# Reading a nanobody interface through its substitutions

The target, a putative cyclic nucleotide-binding protein from Actinoplanes: MFTTVEMLAQQPFLAGLTEHQLDLLAPLTSRSMFHAGNRILRESAPADQFWLITEGSVFLDSEVPAYTNVVLETLRGPAVLGCSWLFPPYRWQFGAVAVDTTHTLTFNGPLVRALFQTDPALGYELTTRFLHVMSNRLQAARHRLADFQRASGHRTQL

The starting binder, a 124-residue nanobody: DVQLVESGGGLVQAGGSLRLSCAASGFSFSYYDMYWGRQAPGKGREWVSGIAYEPGSTAYASSVKGRFTISRDNAKNTLYLQMNNLKPEDTALYYCARPNYFGFPGNVNDVDHWGQGTQVTVSS

In silico complex, binder last:
Amino acid sequence: MFTTVEMLAQQPFLAGLTEHQLDLLAPLTSRSMFHAGNRILRESAPADQFWLITEGSVFLDSEVPAYTNVVLETLRGPAVLGCSWLFPPYRWQFGAVAVDTTHTLTFNGPLVRALFQTDPALGYELTTRFLHVMSNRLQAARHRLADFQRASGHRTQL
Amino acid sequence: DVQLVESGGGLVQAGGSLRLSCAASGFSFSYYDMYWGRQAPGKGREWVSGIAYEPGSTAYASSVKGRFTISRDNAKNTLYLQMNNLKPEDTALYYCARPNYFGFPGNVNDVDHWGQGTQVTVSS
């Protein structure tokens, strides 16, 4: 049986954080489980949490004007879920739904932001890591779009 | 056009090891999740392992967990499967696959492109 600090120490996203830094995060962390089909976060709702998926998979989705949600990406744990809690206006920019039984470490966003005020080195480190996650996902989306456009460009007639 | 070319298969005695490679081209490999699948004689395709484009995320079928290791080298556009402690029931045609990014994780029916496969035969 692992303590919260021991579980945090096992997360790839938190690799290299000191024991003291993990001790600061542990009280702001809980364990959560979602069943397949459960909505974890809703587009445009207040972004007051974030998650480290430890096991399971999640669809990232967005609402389209025709009243249906479109899957944008699939996240498979271990993976970070939820980045826009970090910056104003602190609202989710897309939604997320559990694909299967999904286990997370769930963090209180506002309390973690408050922790950054008292430990700016931790704040810099975690914010930089979230920035890299967001950048990688943006680049992946752009490259997949480019690949799709090249495949579509092989058609000369419709 | 998307190409996935597997290599490294062969005949090996039970308990032995093989390393499979899959050379990928025609798409931005480093930004795609990748799978290994296999098809034993007389059976349907089975998902074996997956690796996400984000670092640190891998998954395995229960039948191979602890024995097989998936990895990737994005600089070489190559996917790998290290297979240790091979058993006769691992005998199959092994396929590299690019999953559908809208598909269910670990579902062989949600694959955009399959390679042609490399044969692995494990003798008792």

The target site combines a helical stretch, running from Val133 to Arg150 and rich in polar and charged residues, with a strand surface that includes Phe59 and Val71 through Arg76. The nanobody meets it with its binding loops, CDR1, CDR2 and CDR3. Numbering is sequential along each chain.

All structures here are predicted, and every outcome rests on a computed interface score rather than a measurement. Each variant is made from the best design so far and compared with it.

## Pro105Trp

Problem: What happens when Pro105Trp puts a bulky aromatic side chain into CDR3?

Solution: The score is essentially unchanged, so the starting design stays. Proline rests against target Ser57, Thr74 and Val99, whereas tryptophan leans on Arg76. Hydrogen bonds from binder Tyr35 to target Arg76 and from binder Tyr101 to target Thr74 disappear, so gains and losses may cancel.

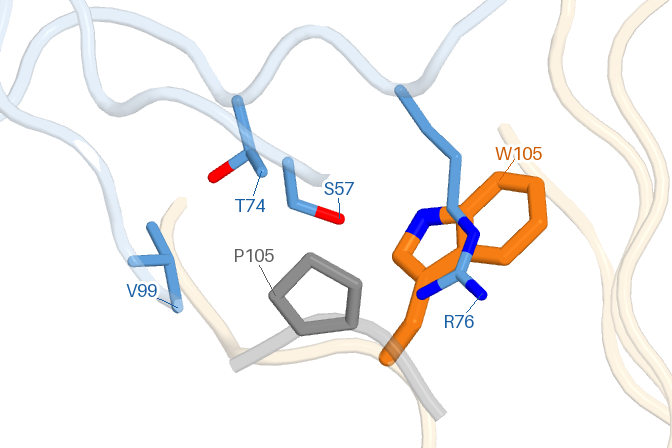
Pro105Trp, with the old side chain gray, the new one orange, and target Ser57, Thr74, Arg76 and Val99 blue. Here and below, any dashes link polar atoms that lie close in one sampled model; the text counts only contacts that most of the models share.

## Tyr31Ile

Problem: How does Tyr31Ile, a branched aliphatic replacement in CDR1, fare?

Solution: It is far inferior by the score. Tyrosine lies against target Gln139, Ala140 and His143 and makes a backbone hydrogen bond to Arg144. With isoleucine, the binder cannot be placed reliably, suggesting that this helical patch prefers a broad ring.

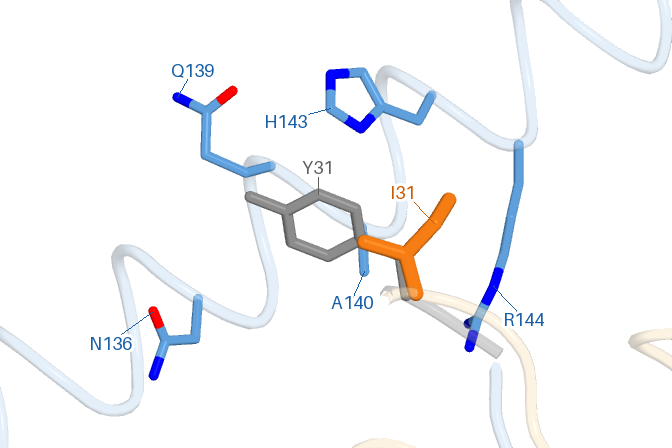
Tyr31Ile beside target Asn136, Gln139, Ala140, His143 and Arg144.

## Tyr31Thr + Pro105Thr

Problem: What do threonines in both CDR1 and CDR3, Tyr31Thr + Pro105Thr, do?

Solution: By the score, the pair is far inferior. No trustworthy arrangement emerges, leaving the new contacts unknown. Small, polar threonine probably cannot cover the target helix as tyrosine does, although either substitution could contribute.

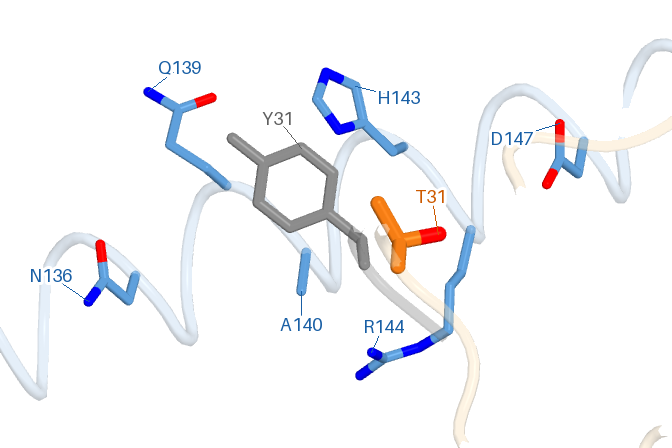
Tyr31Thr with nearby target residues, including Gln139, Ala140 and His143.

## Tyr31Arg

Problem: How does the long, positive side chain of Tyr31Arg compare?

Solution: This variant is inferior by a wide margin, and its placement is uncertain. Arginine has a flat tip, but it is flexible and would bring positive charge near target Arg144. The simpler inference, shared with isoleucine, is that the lost ring matters.

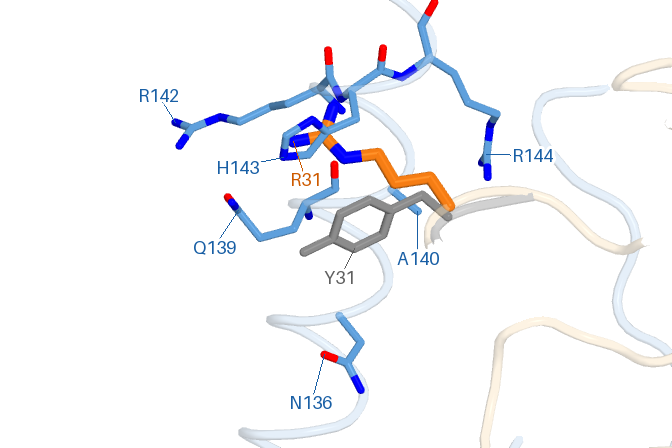
Tyr31Arg, overlaid on the earlier design's pose, near target Gln139, Ala140, His143 and Arg144.

## Phe27Lys + Phe104Tyr

Problem: Phe27Lys + Phe104Tyr adds a charge to CDR1 and a hydroxyl to CDR3; what follows?

Solution: The score is about level, and neither substitution is kept. Binder Phe27 only grazes target Asp147, and lysine finds no lasting partner. Tyr104 preserves the aromatic packing against target Phe59 and Val99. A salt bridge appears between binder Arg98 and target Asp147, without an evident net benefit.

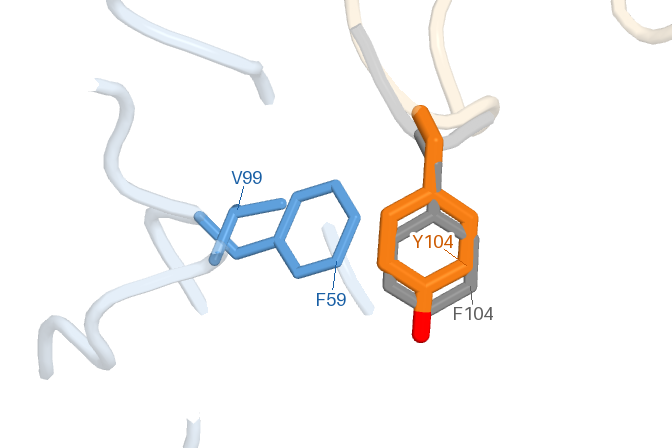
Phe104Tyr beside target Phe59 and Val99.

## Ser28Gln + Tyr31Met

Problem: What comes of placing flexible side chains in CDR1 with Ser28Gln + Tyr31Met?

Solution: The result is far inferior by the score, with no dependable model of the complex. Binder Ser28 nestles against target His143, hydrogen-bonds to it, and makes a backbone hydrogen bond to Asp147. Glutamine may be too long here, but losing the Tyr31 ring could suffice to explain the drop.

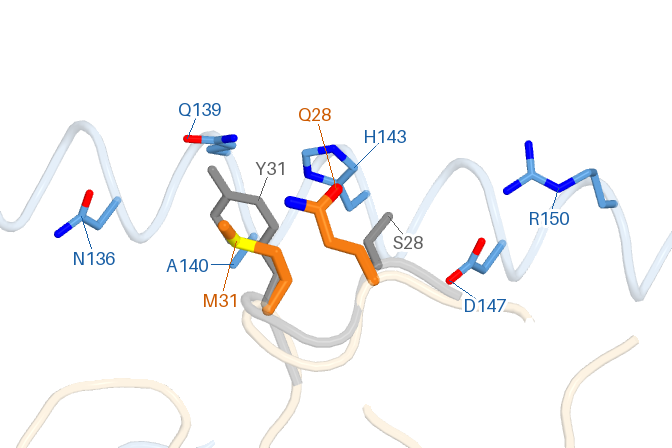
Ser28Gln + Tyr31Met with target residues including Gln139, His143 and Asp147.

## Tyr32Ala + Gly103Ser

Problem: How does Tyr32Ala + Gly103Ser, shrinking a CDR1 residue and enlarging one in CDR3, turn out?

Solution: The score rates it far inferior. Binder Tyr32 packs against target Arg144 and Asp147 and hydrogen-bonds to the latter, while Gly103 merely brushes target Phe59 and Thr74. The variant has no reliable placement. Removing tyrosine seems the likelier cause, though the effects are not separated.

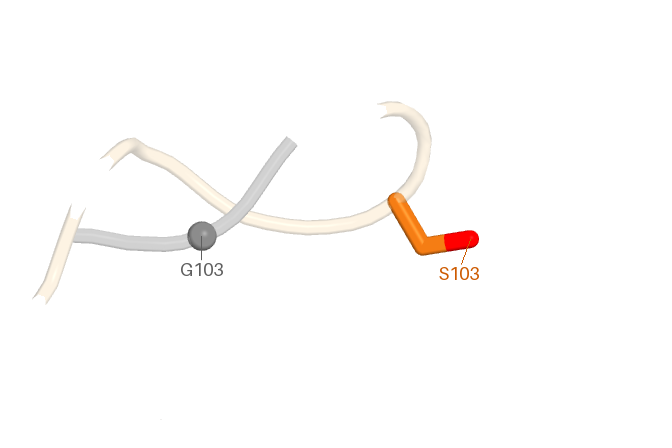
Gly103Ser, overlaid on the earlier design's pose, with no target residue close enough to draw.

## Tyr101Val

Problem: What does Tyr101Val, trading a CDR3 ring for a compact branch, do?

Solution: It is superior by the score and becomes the best design so far. Valine keeps both the packing against target Arg144 and the backbone hydrogen bond to Thr74, and binder Gly103 gains its own backbone hydrogen bond to that threonine. Valine favors extended backbones, which may help align the loop with the target strand.

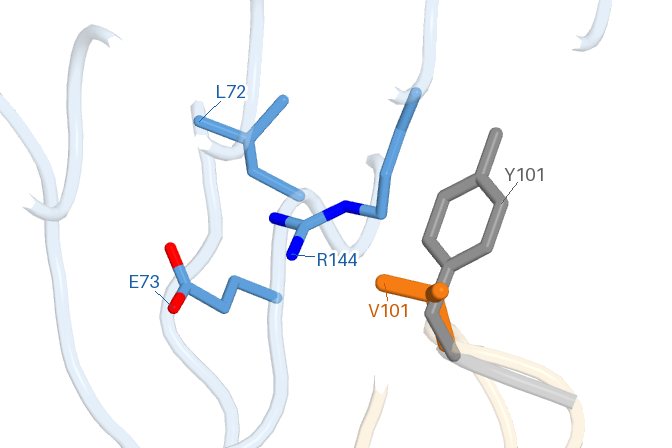
Tyr101Val beside target Leu72, Glu73 and Arg144.

## Phe102Ser

Problem: What happens when Phe102Ser makes the neighboring CDR3 residue small and polar?

Solution: Serine is superior by the score and is carried forward with Val101. Phenylalanine touches target Val71 and Leu72, while serine retains only Val71. The contacts alone do not explain the gain.

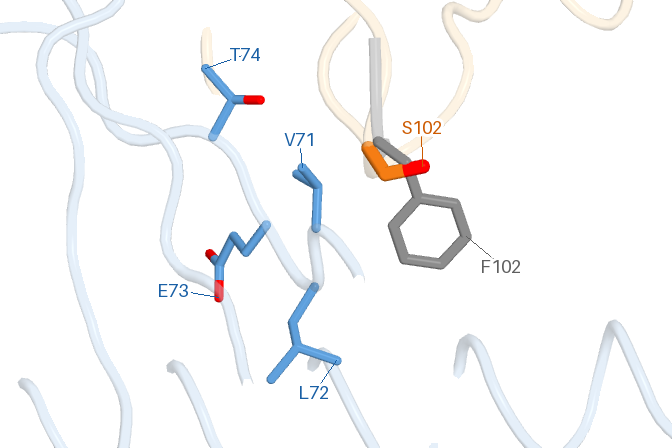
Phe102Ser alongside target Val71, Leu72, Glu73 and Thr74.

## Pro105Trp with Val101 and Ser102

Problem: How does Pro105Trp fare in this altered CDR3?

Solution: Here it is inferior by the score, so proline stays. Proline now contacts target Ser57, Thr74, Arg76 and Val99, of which tryptophan keeps only Arg76. Binder Phe104 also loses its packing against target Phe59, hinting that the adjacent bulky rings fit poorly in this loop.

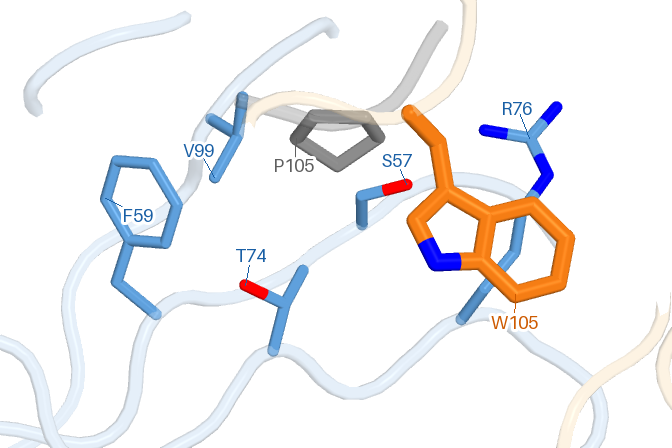
Pro105Trp among target Ser57, Phe59, Thr74, Arg76 and Val99.

## Tyr32Glu

Problem: What is the effect of a negative charge in CDR1, through Tyr32Glu?

Solution: The variant is far inferior by the score, and its position on the target is unresolved. Glutamate could in principle pair with target Arg144, but it may repel Asp147, and it lacks the ring that rests against both.

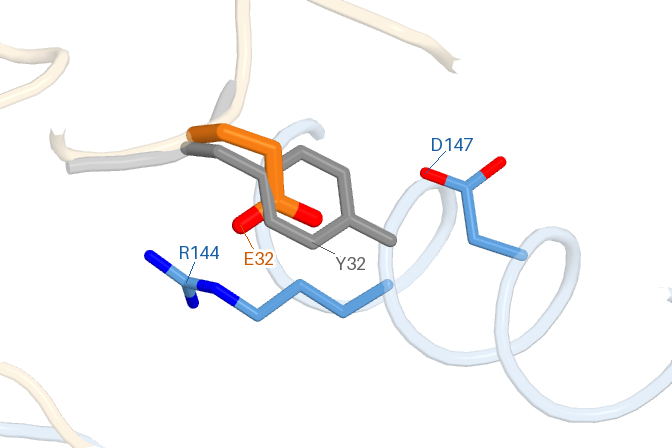
Tyr32Glu with target Arg144 and Asp147.

## Tyr32Arg + Gly56Ala

Problem: What about the opposite charge plus a methyl group in CDR2, Tyr32Arg + Gly56Ala?

Solution: This pair is also far inferior by the score. Arginine still touches target Arg144 but loses the packing and hydrogen bond with Asp147, despite their complementary charges. Binder position 56 skims target Pro78 before and after, so suspicion falls mainly on position 32.

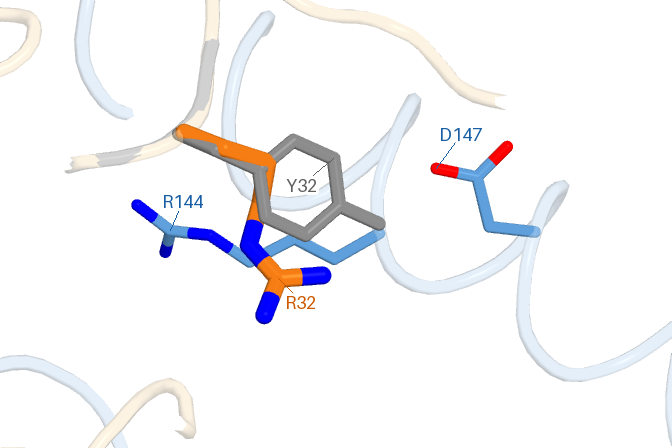
Tyr32Arg beside target Arg144 and Asp147.

## Tyr31Phe + Ser102Tyr

Problem: Tyr31Phe + Ser102Tyr removes a CDR1 hydroxyl and adds a CDR3 ring; where does it rank?

Solution: It is inferior by the score. Phe31 keeps tyrosine's contacts with the target helix, and Tyr102 reaches target Leu72 as well as Val71, so no lost contact explains the decline. A cost for bulk at 102 would agree with Phe102Ser, but the missing hydroxyl may also matter.

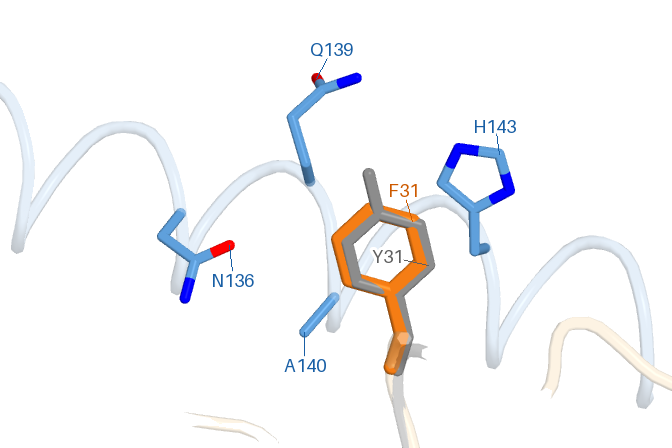
Tyr31Phe beside target Asn136, Gln139, Ala140 and His143.

## Ser102Gly

Problem: What if Ser102Gly removes that CDR3 side chain altogether?

Solution: The designs are roughly tied by the score, and serine stays. Serine's packing against target Val71 gives way to glancing contacts with Phe59, Val71, Glu73 and Thr74. Meanwhile, binder Ala59 replaces Pro105 against target Arg76. The serine side chain apparently contributes little.

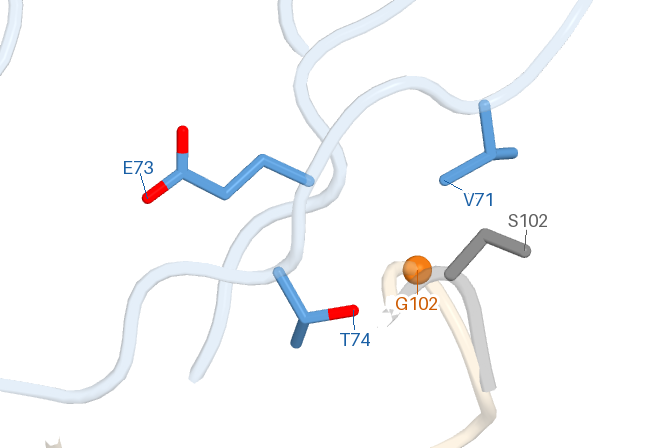
Ser102Gly near target Val71, Glu73 and Thr74.

## Tyr32Gln

Problem: How does a neutral amide in CDR1, Tyr32Gln, compare with tyrosine?

Solution: By the score, glutamine is far inferior. It holds no stable contact where tyrosine engages target Arg144 and Asp147. Binder Tyr31 also loses its backbone hydrogen bond to target Arg144, and binder Ser102 leaves target Val71, suggesting that Tyr32 helps seat the wider interface.

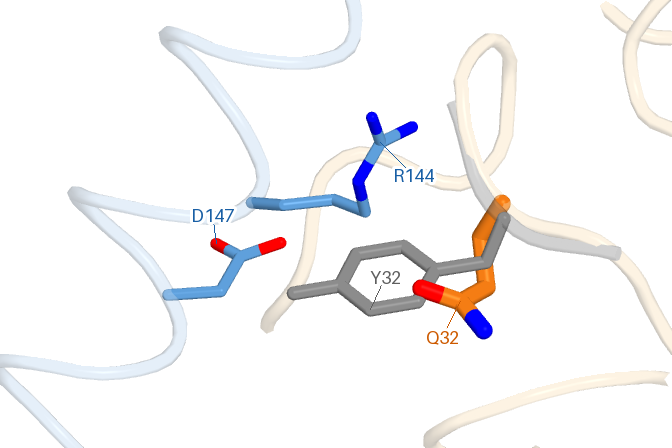
Tyr32Gln with target Arg144 and Asp147.

## Phe104Pro + Pro105Trp

Problem: What happens when Phe104Pro + Pro105Trp reverses the order of aromatic residue and proline in CDR3?

Solution: The pair is superior by the score, and both substitutions are kept. Pro104 holds on to target Phe59 while giving up Val99. Trp105 packs against target Arg76, shedding proline's contacts with Ser57, Thr74 and Val99. Because Pro105Trp alone is inferior on the same background, Pro104 makes the difference, perhaps by shaping the loop so tryptophan's ring can lie against the arginine. Phe104Pro alone is untested.

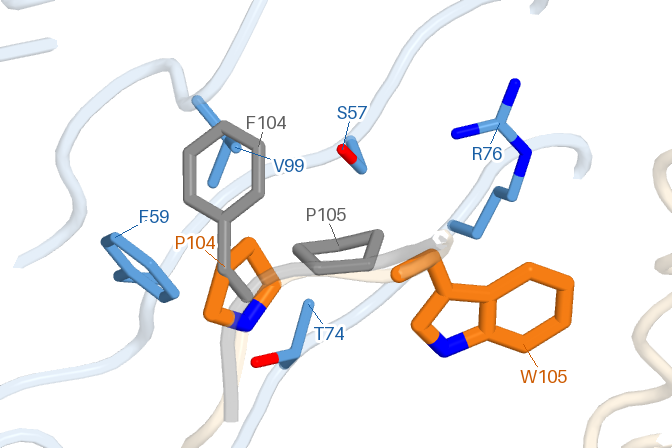
Phe104Pro + Pro105Trp among target Ser57, Phe59, Thr74, Arg76 and Val99.

## Tyr53Gln

Problem: What does Tyr53Gln, exchanging a CDR2 ring for an amide, do?

Solution: It is far inferior by the score, so tyrosine stays. Tyrosine hydrogen-bonds to target Glu73 and rests against Ala140 and Arg144, bridging strand and helix. Glutamine instead bonds to target Asn136, and the backbone pairing of binder Val101 with target Thr74 is lost. The bridge may help hold CDR3 in position.

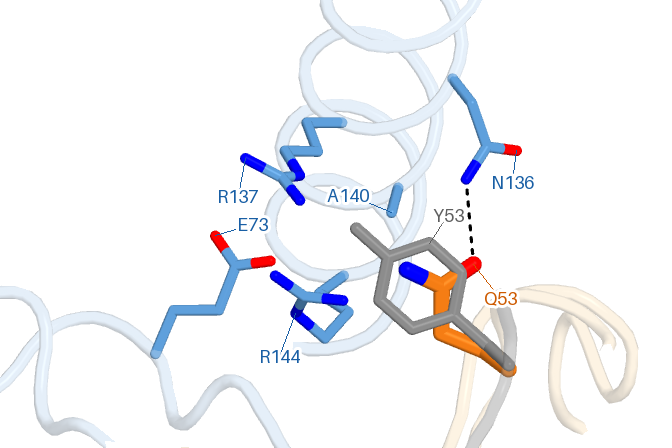
Tyr53Gln among target Glu73, Asn136, Arg137, Ala140 and Arg144.

## Tyr101Val + Phe102Ser + Phe104Pro + Pro105Trp

The best design overall carries these four CDR3 substitutions. It is far superior to the start by the score, and its interface is predicted with confidence.

Its sequence: DVQLVESGGGLVQAGGSLRLSCAASGFSFSYYDMYWGRQAPGKGREWVSGIAYEPGSTAYASSVKGRFTISRDNAKNTLYLQMNNLKPEDTALYYCARPNVSGPWGNVNDVDHWGQGTQVTVSS

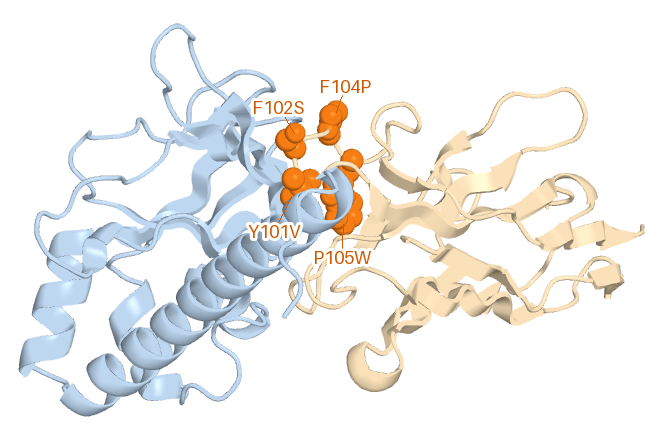
The final complex, with the target pale blue, the binder pale orange, and side chains that differ from the start as orange spheres.

## What this target wants from a binder

The predictions favor tyrosines at binder positions 31, 32 and 53. Their rings cover the target helix, while Tyr32 and Tyr53 also hydrogen-bond to target Asp147 and Glu73, respectively. Around them, binder Ser28 bonds to target His143, Glu54 forms a salt bridge with target Arg137, and binder Ser57 bonds to the target backbone at Arg76 and Gly77, though no variant isolates these supporting roles.

In CDR3, the predictions favor compact residues and backbone hydrogen bonds to target Thr74: valine at 101, serine or glycine at 102, and the retained Gly103. Proline at 104 against target Phe59 is favored together with tryptophan at 105 against target Arg76.

They argue against nonaromatic replacements at 31, 32 or 53, even with an apparently matching charge, and against a large ring at 102. Tryptophan at 105 brings no predicted gain while phenylalanine remains at 104, so those neighbors are best chosen as a pair.